Student: A phenylalanine, right beside a proline, stands out in the binding site on the nucleoid-associated protein ENX92_05765 from Armatimonadota.

The target sequence is MSPGFGGRNPFGALGDLNRLVRQAQKMQEDLQAAQEELEQARITASSGGGAVVATVTGKGRLLDLSIRPEVVDSNDVEMLQDLIVTAVREAQTQAEQHAKKRMEEIAGASGMPPGLF

The starting minibinder is SKKEEIKELNKKVKKLINKLKRYAEILKELIEMIENEEDAEEAKELAEIVLEKVPPTKHEIAKLQHEVMKLILSPD

The two are predicted to dock like this:
Amino acid sequence: MSPGFGGRNPFGALGDLNRLVRQAQKMQEDLQAAQEELEQARITASSGGGAVVATVTGKGRLLDLSIRPEVVDSNDVEMLQDLIVTAVREAQTQAEQHAKKRMEEIAGASGMPPGLF
Amino acid sequence: SKKEEIKELNKKVKKLINKLKRYAEILKELIEMIENEEDAEEAKELAEIVLEKVPPTKHEIAKLQHEVMKLILSPD
């Protein structure tokens, strides 16, 4: 059923169009999954054996900080500062690693090798 | 922001899906007209116009897929 179309097959072209629709729908699913990851991820890390606990978003924005009273010493503020920076920095590093891993999983489900684009 | 870029790309993908579905529906109707010999010569001419859209649309999708993966994998 391809008469006079310059060698093109309209049934094949219809099949190509339907395949392209499915491919575009998969892109939409990938964007939705990425959006959900950005909105829902919460990462925690601690320092001082749990004395300071930091919670950040998947983007690394600080959401919460918990400090045990036992490490609050007005005569050693530098230690408290170090514990806080350590917990926050670690949480931010983990958030970055988590986001990268999750996005690579999304890209892998689409058949695209990570890091090539 | 990455969240805003995702929303913008989703709009582009949605528009592309609607365009592709329209081309497929039109082509399907034209094939039926040809098979039923209902204005078949005009239907063949219009079908050739739709067929000309497939190669550039495949290119557009490949380019958009690249943009989507680049955005998803980008740091930020």

Tutor: That is the target's Phe11, and the binder is built from two helices. Every structure and binding change here is a computational prediction rather than an observation.

Student: With the starting design as the current lead, what does Glu29 to Lys do? The binder's glutamate has no steady target contact.

Tutor: It is expected to hurt badly, leaving no reliable pose. The contacts don't explain why.

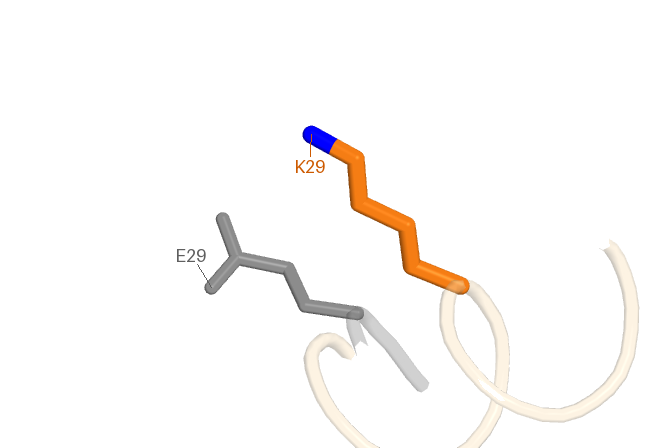
Glu29 to Lys, with no target residue close enough to draw; close-ups show old side chains in gray, new ones in orange and target residues in blue. In every panel, a dashed line is a polar contact in that particular model; the text counts only contacts that most of the models share.

Student: What about Tyr23 to Lys? The ring rests against the target's Leu17.

Tutor: The mutant is predicted to bind far more weakly, with no dependable placement. A charged, flexible chain probably covers leucine poorly compared with a ring.

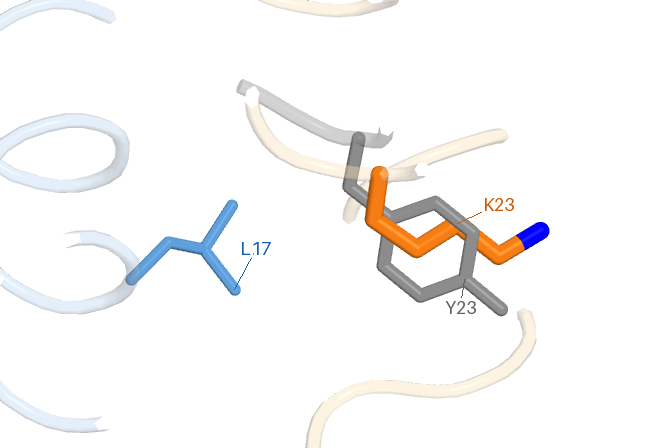
Tyr23 to Lys, beside target Leu17.

Student: And Lys28 to Arg with Leu73 to Thr? The lysine touches target Leu14, and the leucine meets target Met103, Glu104 and Ala107.

Tutor: The pair is predicted to destabilize the complex greatly, and no clear pose emerges. Threonine may offer methionine too little nonpolar surface, though the arginine could also be responsible.

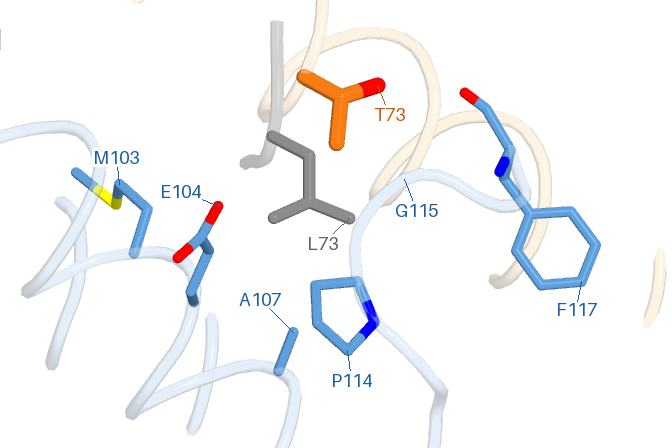
Leu73 to Thr, near target Met103, Glu104 and Ala107.

Student: Suppose we make Glu48 to Ile and Ile72 to Arg. Glu48 lies against target Phe5, and Ile72 against target Asp30, Met103 and Ile106.

Tutor: Much weaker binding is predicted, and the arrangement becomes uncertain. Arginine may put a charge among greasy side chains, but the substitutions aren't separated.

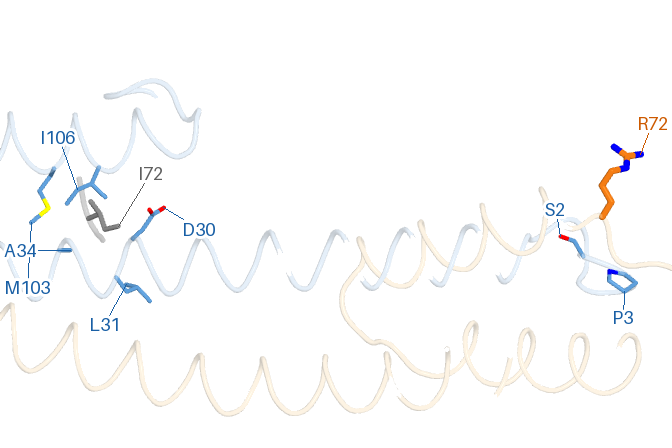
Ile72 to Arg, near target Asp30, Met103 and Ile106.

Student: How about Glu52 to Asp with Gln65 to Tyr? Glu52 grazes target Arg8, while Gln65 hydrogen-bonds to target Gln23 and leans on Met27.

Tutor: Predicted binding is about the same, so the current lead stays. The pose shifts: Asp52 forms a salt bridge with Arg8, and Tyr65 covers target Met27 and Leu31. However, the Gln23 bond goes, as does the salt bridge from binder Lys3 to target Glu39. Gains and losses plausibly cancel.

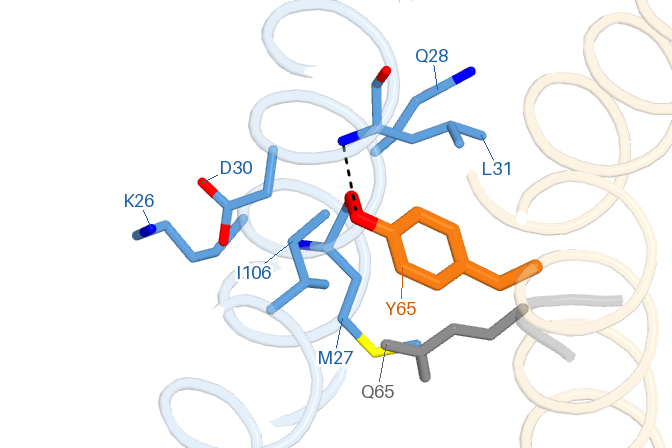
Gln65 to Tyr, near target Met27 and Leu31.

Student: What of Val13 to Thr with Asp76 to Met? The valine nestles against target Ala24, Met27 and Gln28; the terminal aspartate only brushes target Lys59.

Tutor: They are expected to hurt severely, with no trustworthy pose. Threonine keeps valine's shape but adds a hydroxyl, which may be costly to bury. The methionine cannot be cleared, though.

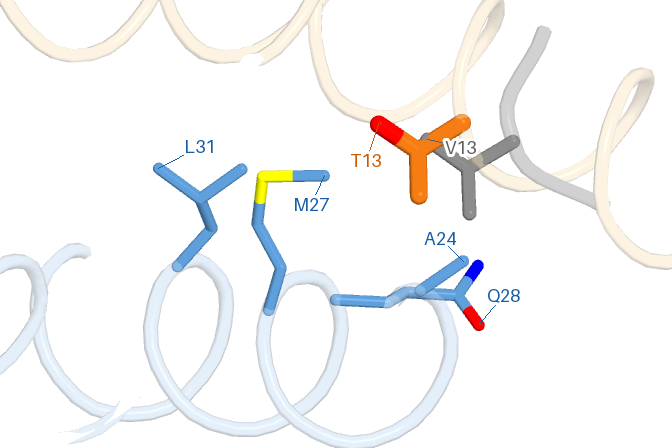
Val13 to Thr, near target Ala24, Met27 and Gln28.

Student: And Glu52 to Trp with Val54 to Arg? Glu52 skims target Arg8, and Val54 contacts target Leu17.

Tutor: Strong destabilization of the complex is predicted, without a settled pose. Arginine may disrupt the nonpolar contact with Leu17, or tryptophan may be too bulky.

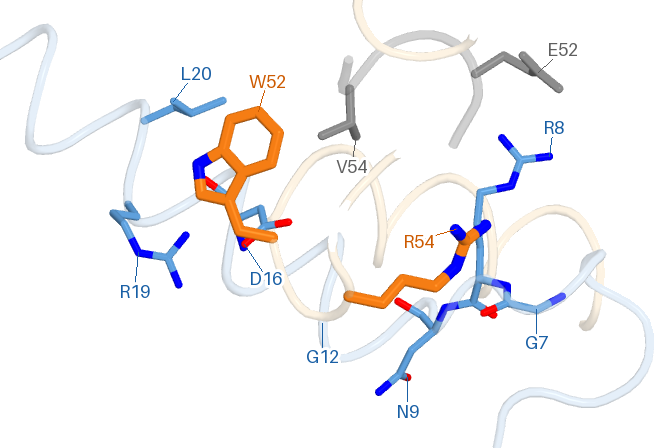
Glu52 to Trp and Val54 to Arg, near target Arg8, Asp16 and Leu20.

Student: Consider Ile17 to Thr with Leu20 to Val. The isoleucine sits on target Ala24 and Gln25, the leucine on target Leu20 and Val21.

Tutor: This mutant is predicted to bind much more weakly, and its position is unresolved. Both side chains shrink, which probably loosens the packing between binder and target helices.

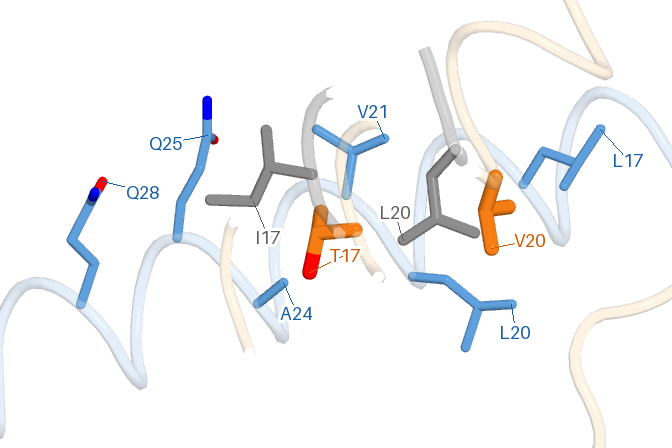
Ile17 to Thr and Leu20 to Val, facing target Leu20, Val21, Ala24 and Gln25.

Student: What happens with Val13 to Ala and Asp76 to Gly? Again, the valine meets target Ala24, Met27 and Gln28, and the aspartate hardly reaches target Lys59.

Tutor: Little change is expected, and the current lead stands. Ala13 just grazes Ala24, and Gly76 has no lasting contact. Valine's bulk seems dispensable, so the earlier loss may reflect threonine's polarity or its methionine partner.

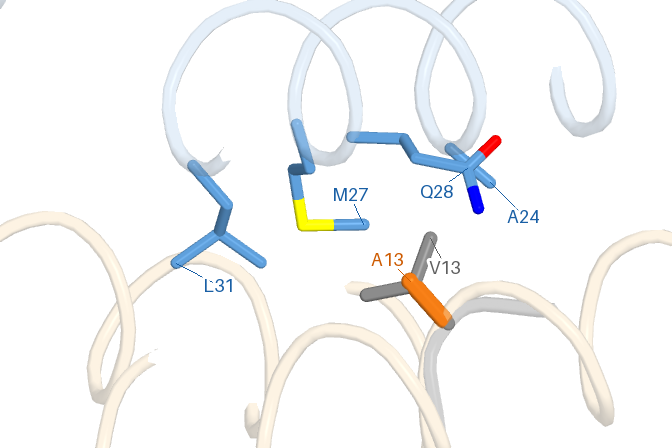
Val13 to Ala, near target Ala24, Met27 and Gln28.

Student: Then Leu20 to Tyr with Asp76 to Gln? The leucine faces target Leu20 and Val21, and the aspartate is at the fringe of target Lys59.

Tutor: The combination is expected to hurt a great deal and gives no convincing pose. Tyrosine may crowd a spot where valine may fall short, although neither comes as a lone substitution.

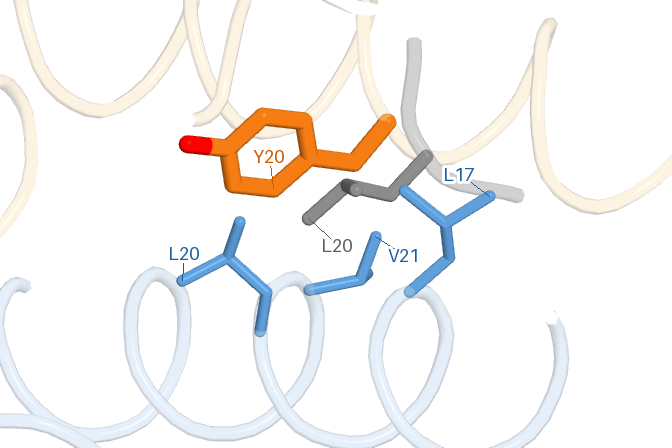
Leu20 to Tyr, facing target Leu17, Leu20 and Val21.

Student: How do Lys58 to Arg and Leu73 to Pro fare? The lysine lies on target Leu20, the leucine on target Met103, Glu104 and Ala107.

Tutor: They are predicted to destabilize the complex sharply, leaving the pose in doubt. Proline is the likelier cause, since it removes leucine's reach and lacks the backbone NH that a helix uses.

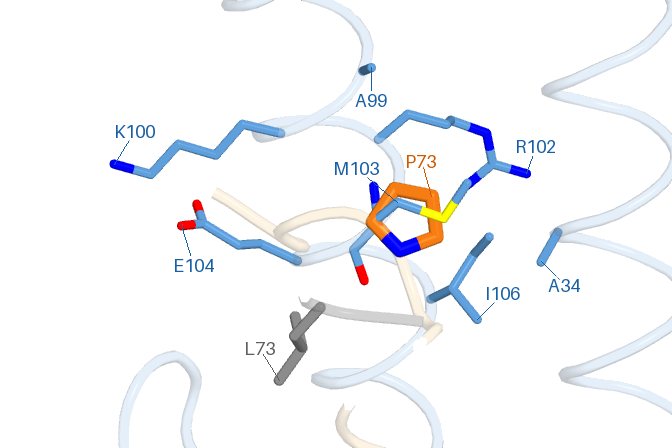
Leu73 to Pro, near target Ala99, Met103 and Glu104.

Student: What about Asp76 to Tyr alone, replacing that faint touch on target Lys59?

Tutor: Predicted binding is essentially unchanged, so it isn't kept. The ring reaches target Leu38 and Ala99, but packing by a probably mobile chain end may be worth little.

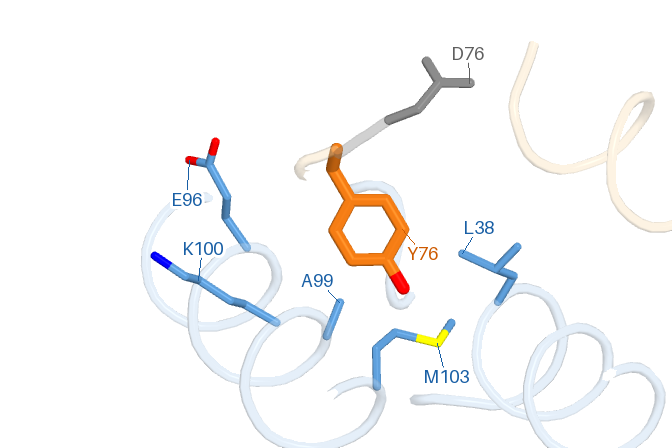
Asp76 to Tyr, near target Leu38 and Ala99.

Student: And Leu30 to Tyr? That leucine makes no consistent contact with the target.

Tutor: The mutant is predicted to bind more tightly and becomes the current lead. Tyr30 reaches target Pro10, and aromatic rings often stack well on proline. Binder Leu27 also gains target Leu17, and binder Lys58 forms a salt bridge with target Asp16, so the benefit may be partly indirect.

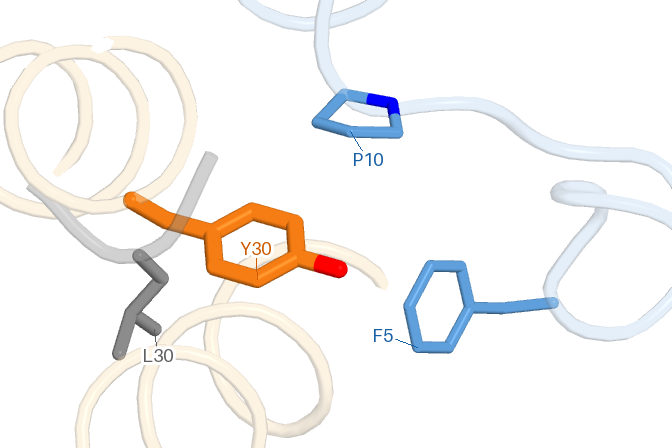
Leu30 to Tyr, near target Phe5 and Pro10.

Student: On that background, what do Ile72 to Leu and Leu73 to Ala do? Ile72 touches target Asp30 and Met103; Leu73 now touches target Glu104, Ala107 and Phe117.

Tutor: Far weaker binding is predicted, with no firm pose. Every mutant replacing Leu73 so far fares badly, suggesting its nonpolar bulk matters, though each carries another substitution.

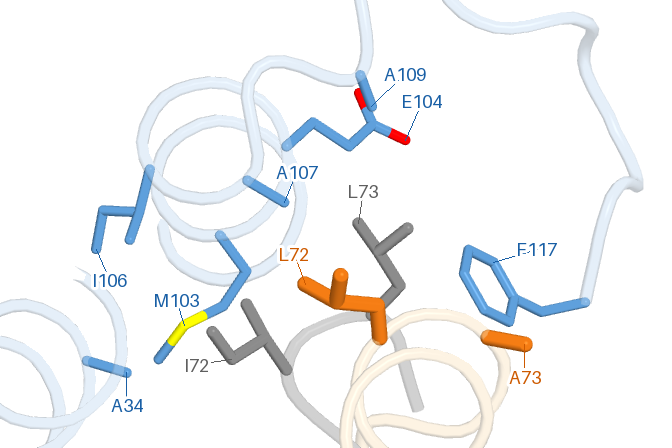
Ile72 to Leu and Leu73 to Ala, near target Met103, Ala107 and Phe117.

Student: What about Lys21 to Ile with Ile61 to Gln? The lysine contacts target Val21, and the isoleucine contacts target Leu20 and Gln23.

Tutor: Together they are expected to hurt heavily, and the binder has no assured placement. A polar amide may suit the target's Leu20 poorly, but either substitution could be responsible.

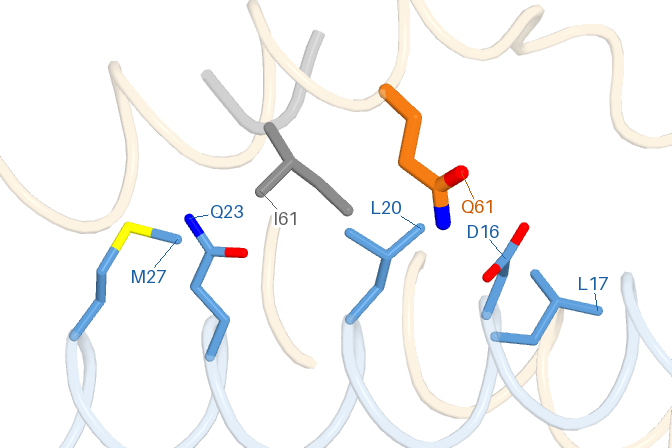
Ile61 to Gln, near target Leu20 and Gln23.

Student: And Ile49 to Glu with Lys58 to Ala? Ile49 has no steady target contact, while Lys58 pairs with target Asp16 and rests on target Leu20.

Tutor: The pair is predicted to stabilize the complex, and it becomes the current lead. Glu49 still has no steady partner, and Ala58 keeps Leu20 but gives up the salt bridge. The pose shifts: binder Ile6 packs against target Gln35, and binder Asn10 gains a backbone hydrogen bond with target Gln28. Meanwhile binder Lys3 loses target Glu39, and binder Lys2 nears the like-charged target Lys59. Alanine may let the helices settle differently, or glutamate may suit a solvent-facing position.

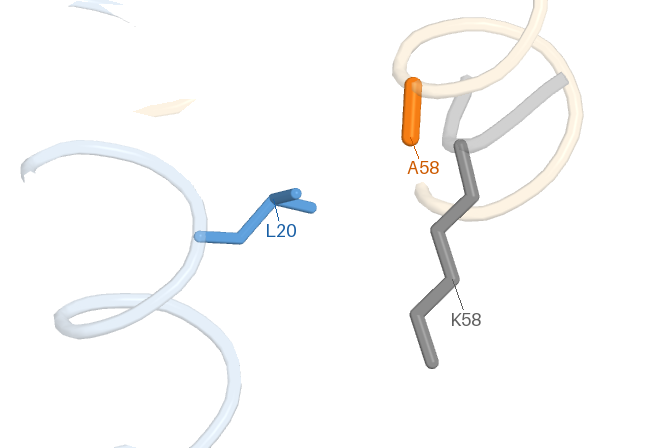
Lys58 to Ala, beside target Leu20.

Student: How about Val68 to Ile with Ser74 to Ile? The valine touches target Leu31, and the serine has a backbone hydrogen bond with target Lys59.

Tutor: They are expected to help, making this the current lead. Both contacts persist, and binder Gln65 gains target Leu31, while binder Leu71 loses its backbone bond with Lys59. The larger Ile68 may fill the space around Leu31 better, though Ile74 could share the credit.

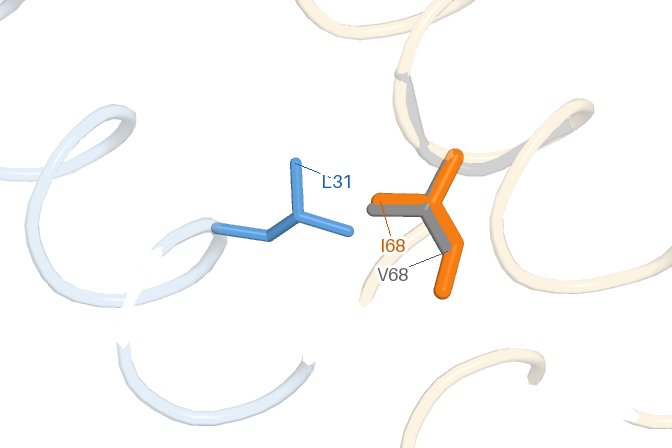
Val68 to Ile, beside target Leu31.

Student: Which design is best overall?

Tutor: That one, carrying Tyr30, Glu49, Ala58, Ile68 and Ile74. It is predicted to bind far more tightly than the starting design, with a confidently modelled interface.

Its sequence is SKKEEIKELNKKVKKLINKLKRYAEILKEYIEMIENEEDAEEAKELAEEVLEKVPPTAHEIAKLQHEIMKLILIPD

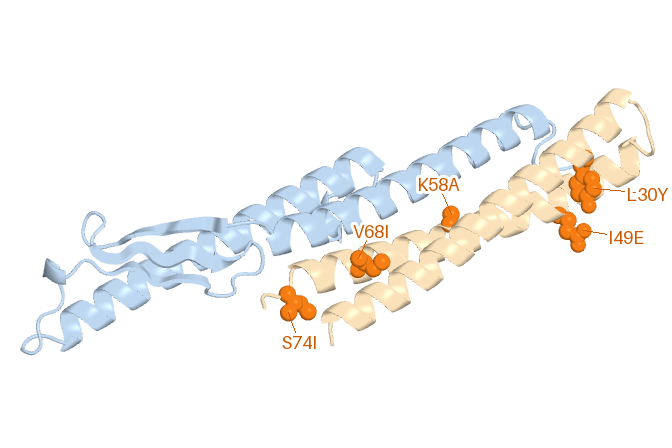
The final complex, with the target pale blue, the binder pale orange and side chains differing from the start as orange spheres.

Student: So what does this target want from a binder?

Tutor: The predictions favor a long, mostly nonpolar face. On the binder's first helix, Ile31 and Leu27 cover the target's Pro10, Phe11, Ala13 and Leu14, while Leu20 and Ile17 follow the target's helix from Leu17 to Gln25. On the second, Val54 meets target Leu17, and a small alanine suffices at 58. Ile68, Met69, Ile72 and Leu73 supply hydrophobic bulk around target Leu31 and Met103, and the tail makes backbone hydrogen bonds with target Lys59. Tyrosine is favored at binder position 30, although its Pro10 contact does not persist in the final model.

The predictions argue against lysine at binder positions 23 and 29. More tentatively, since the evidence comes from paired substitutions, they favor keeping leucine at 20 and 73, and keeping polar or charged groups away from 13, 17, 54, 61 and 72.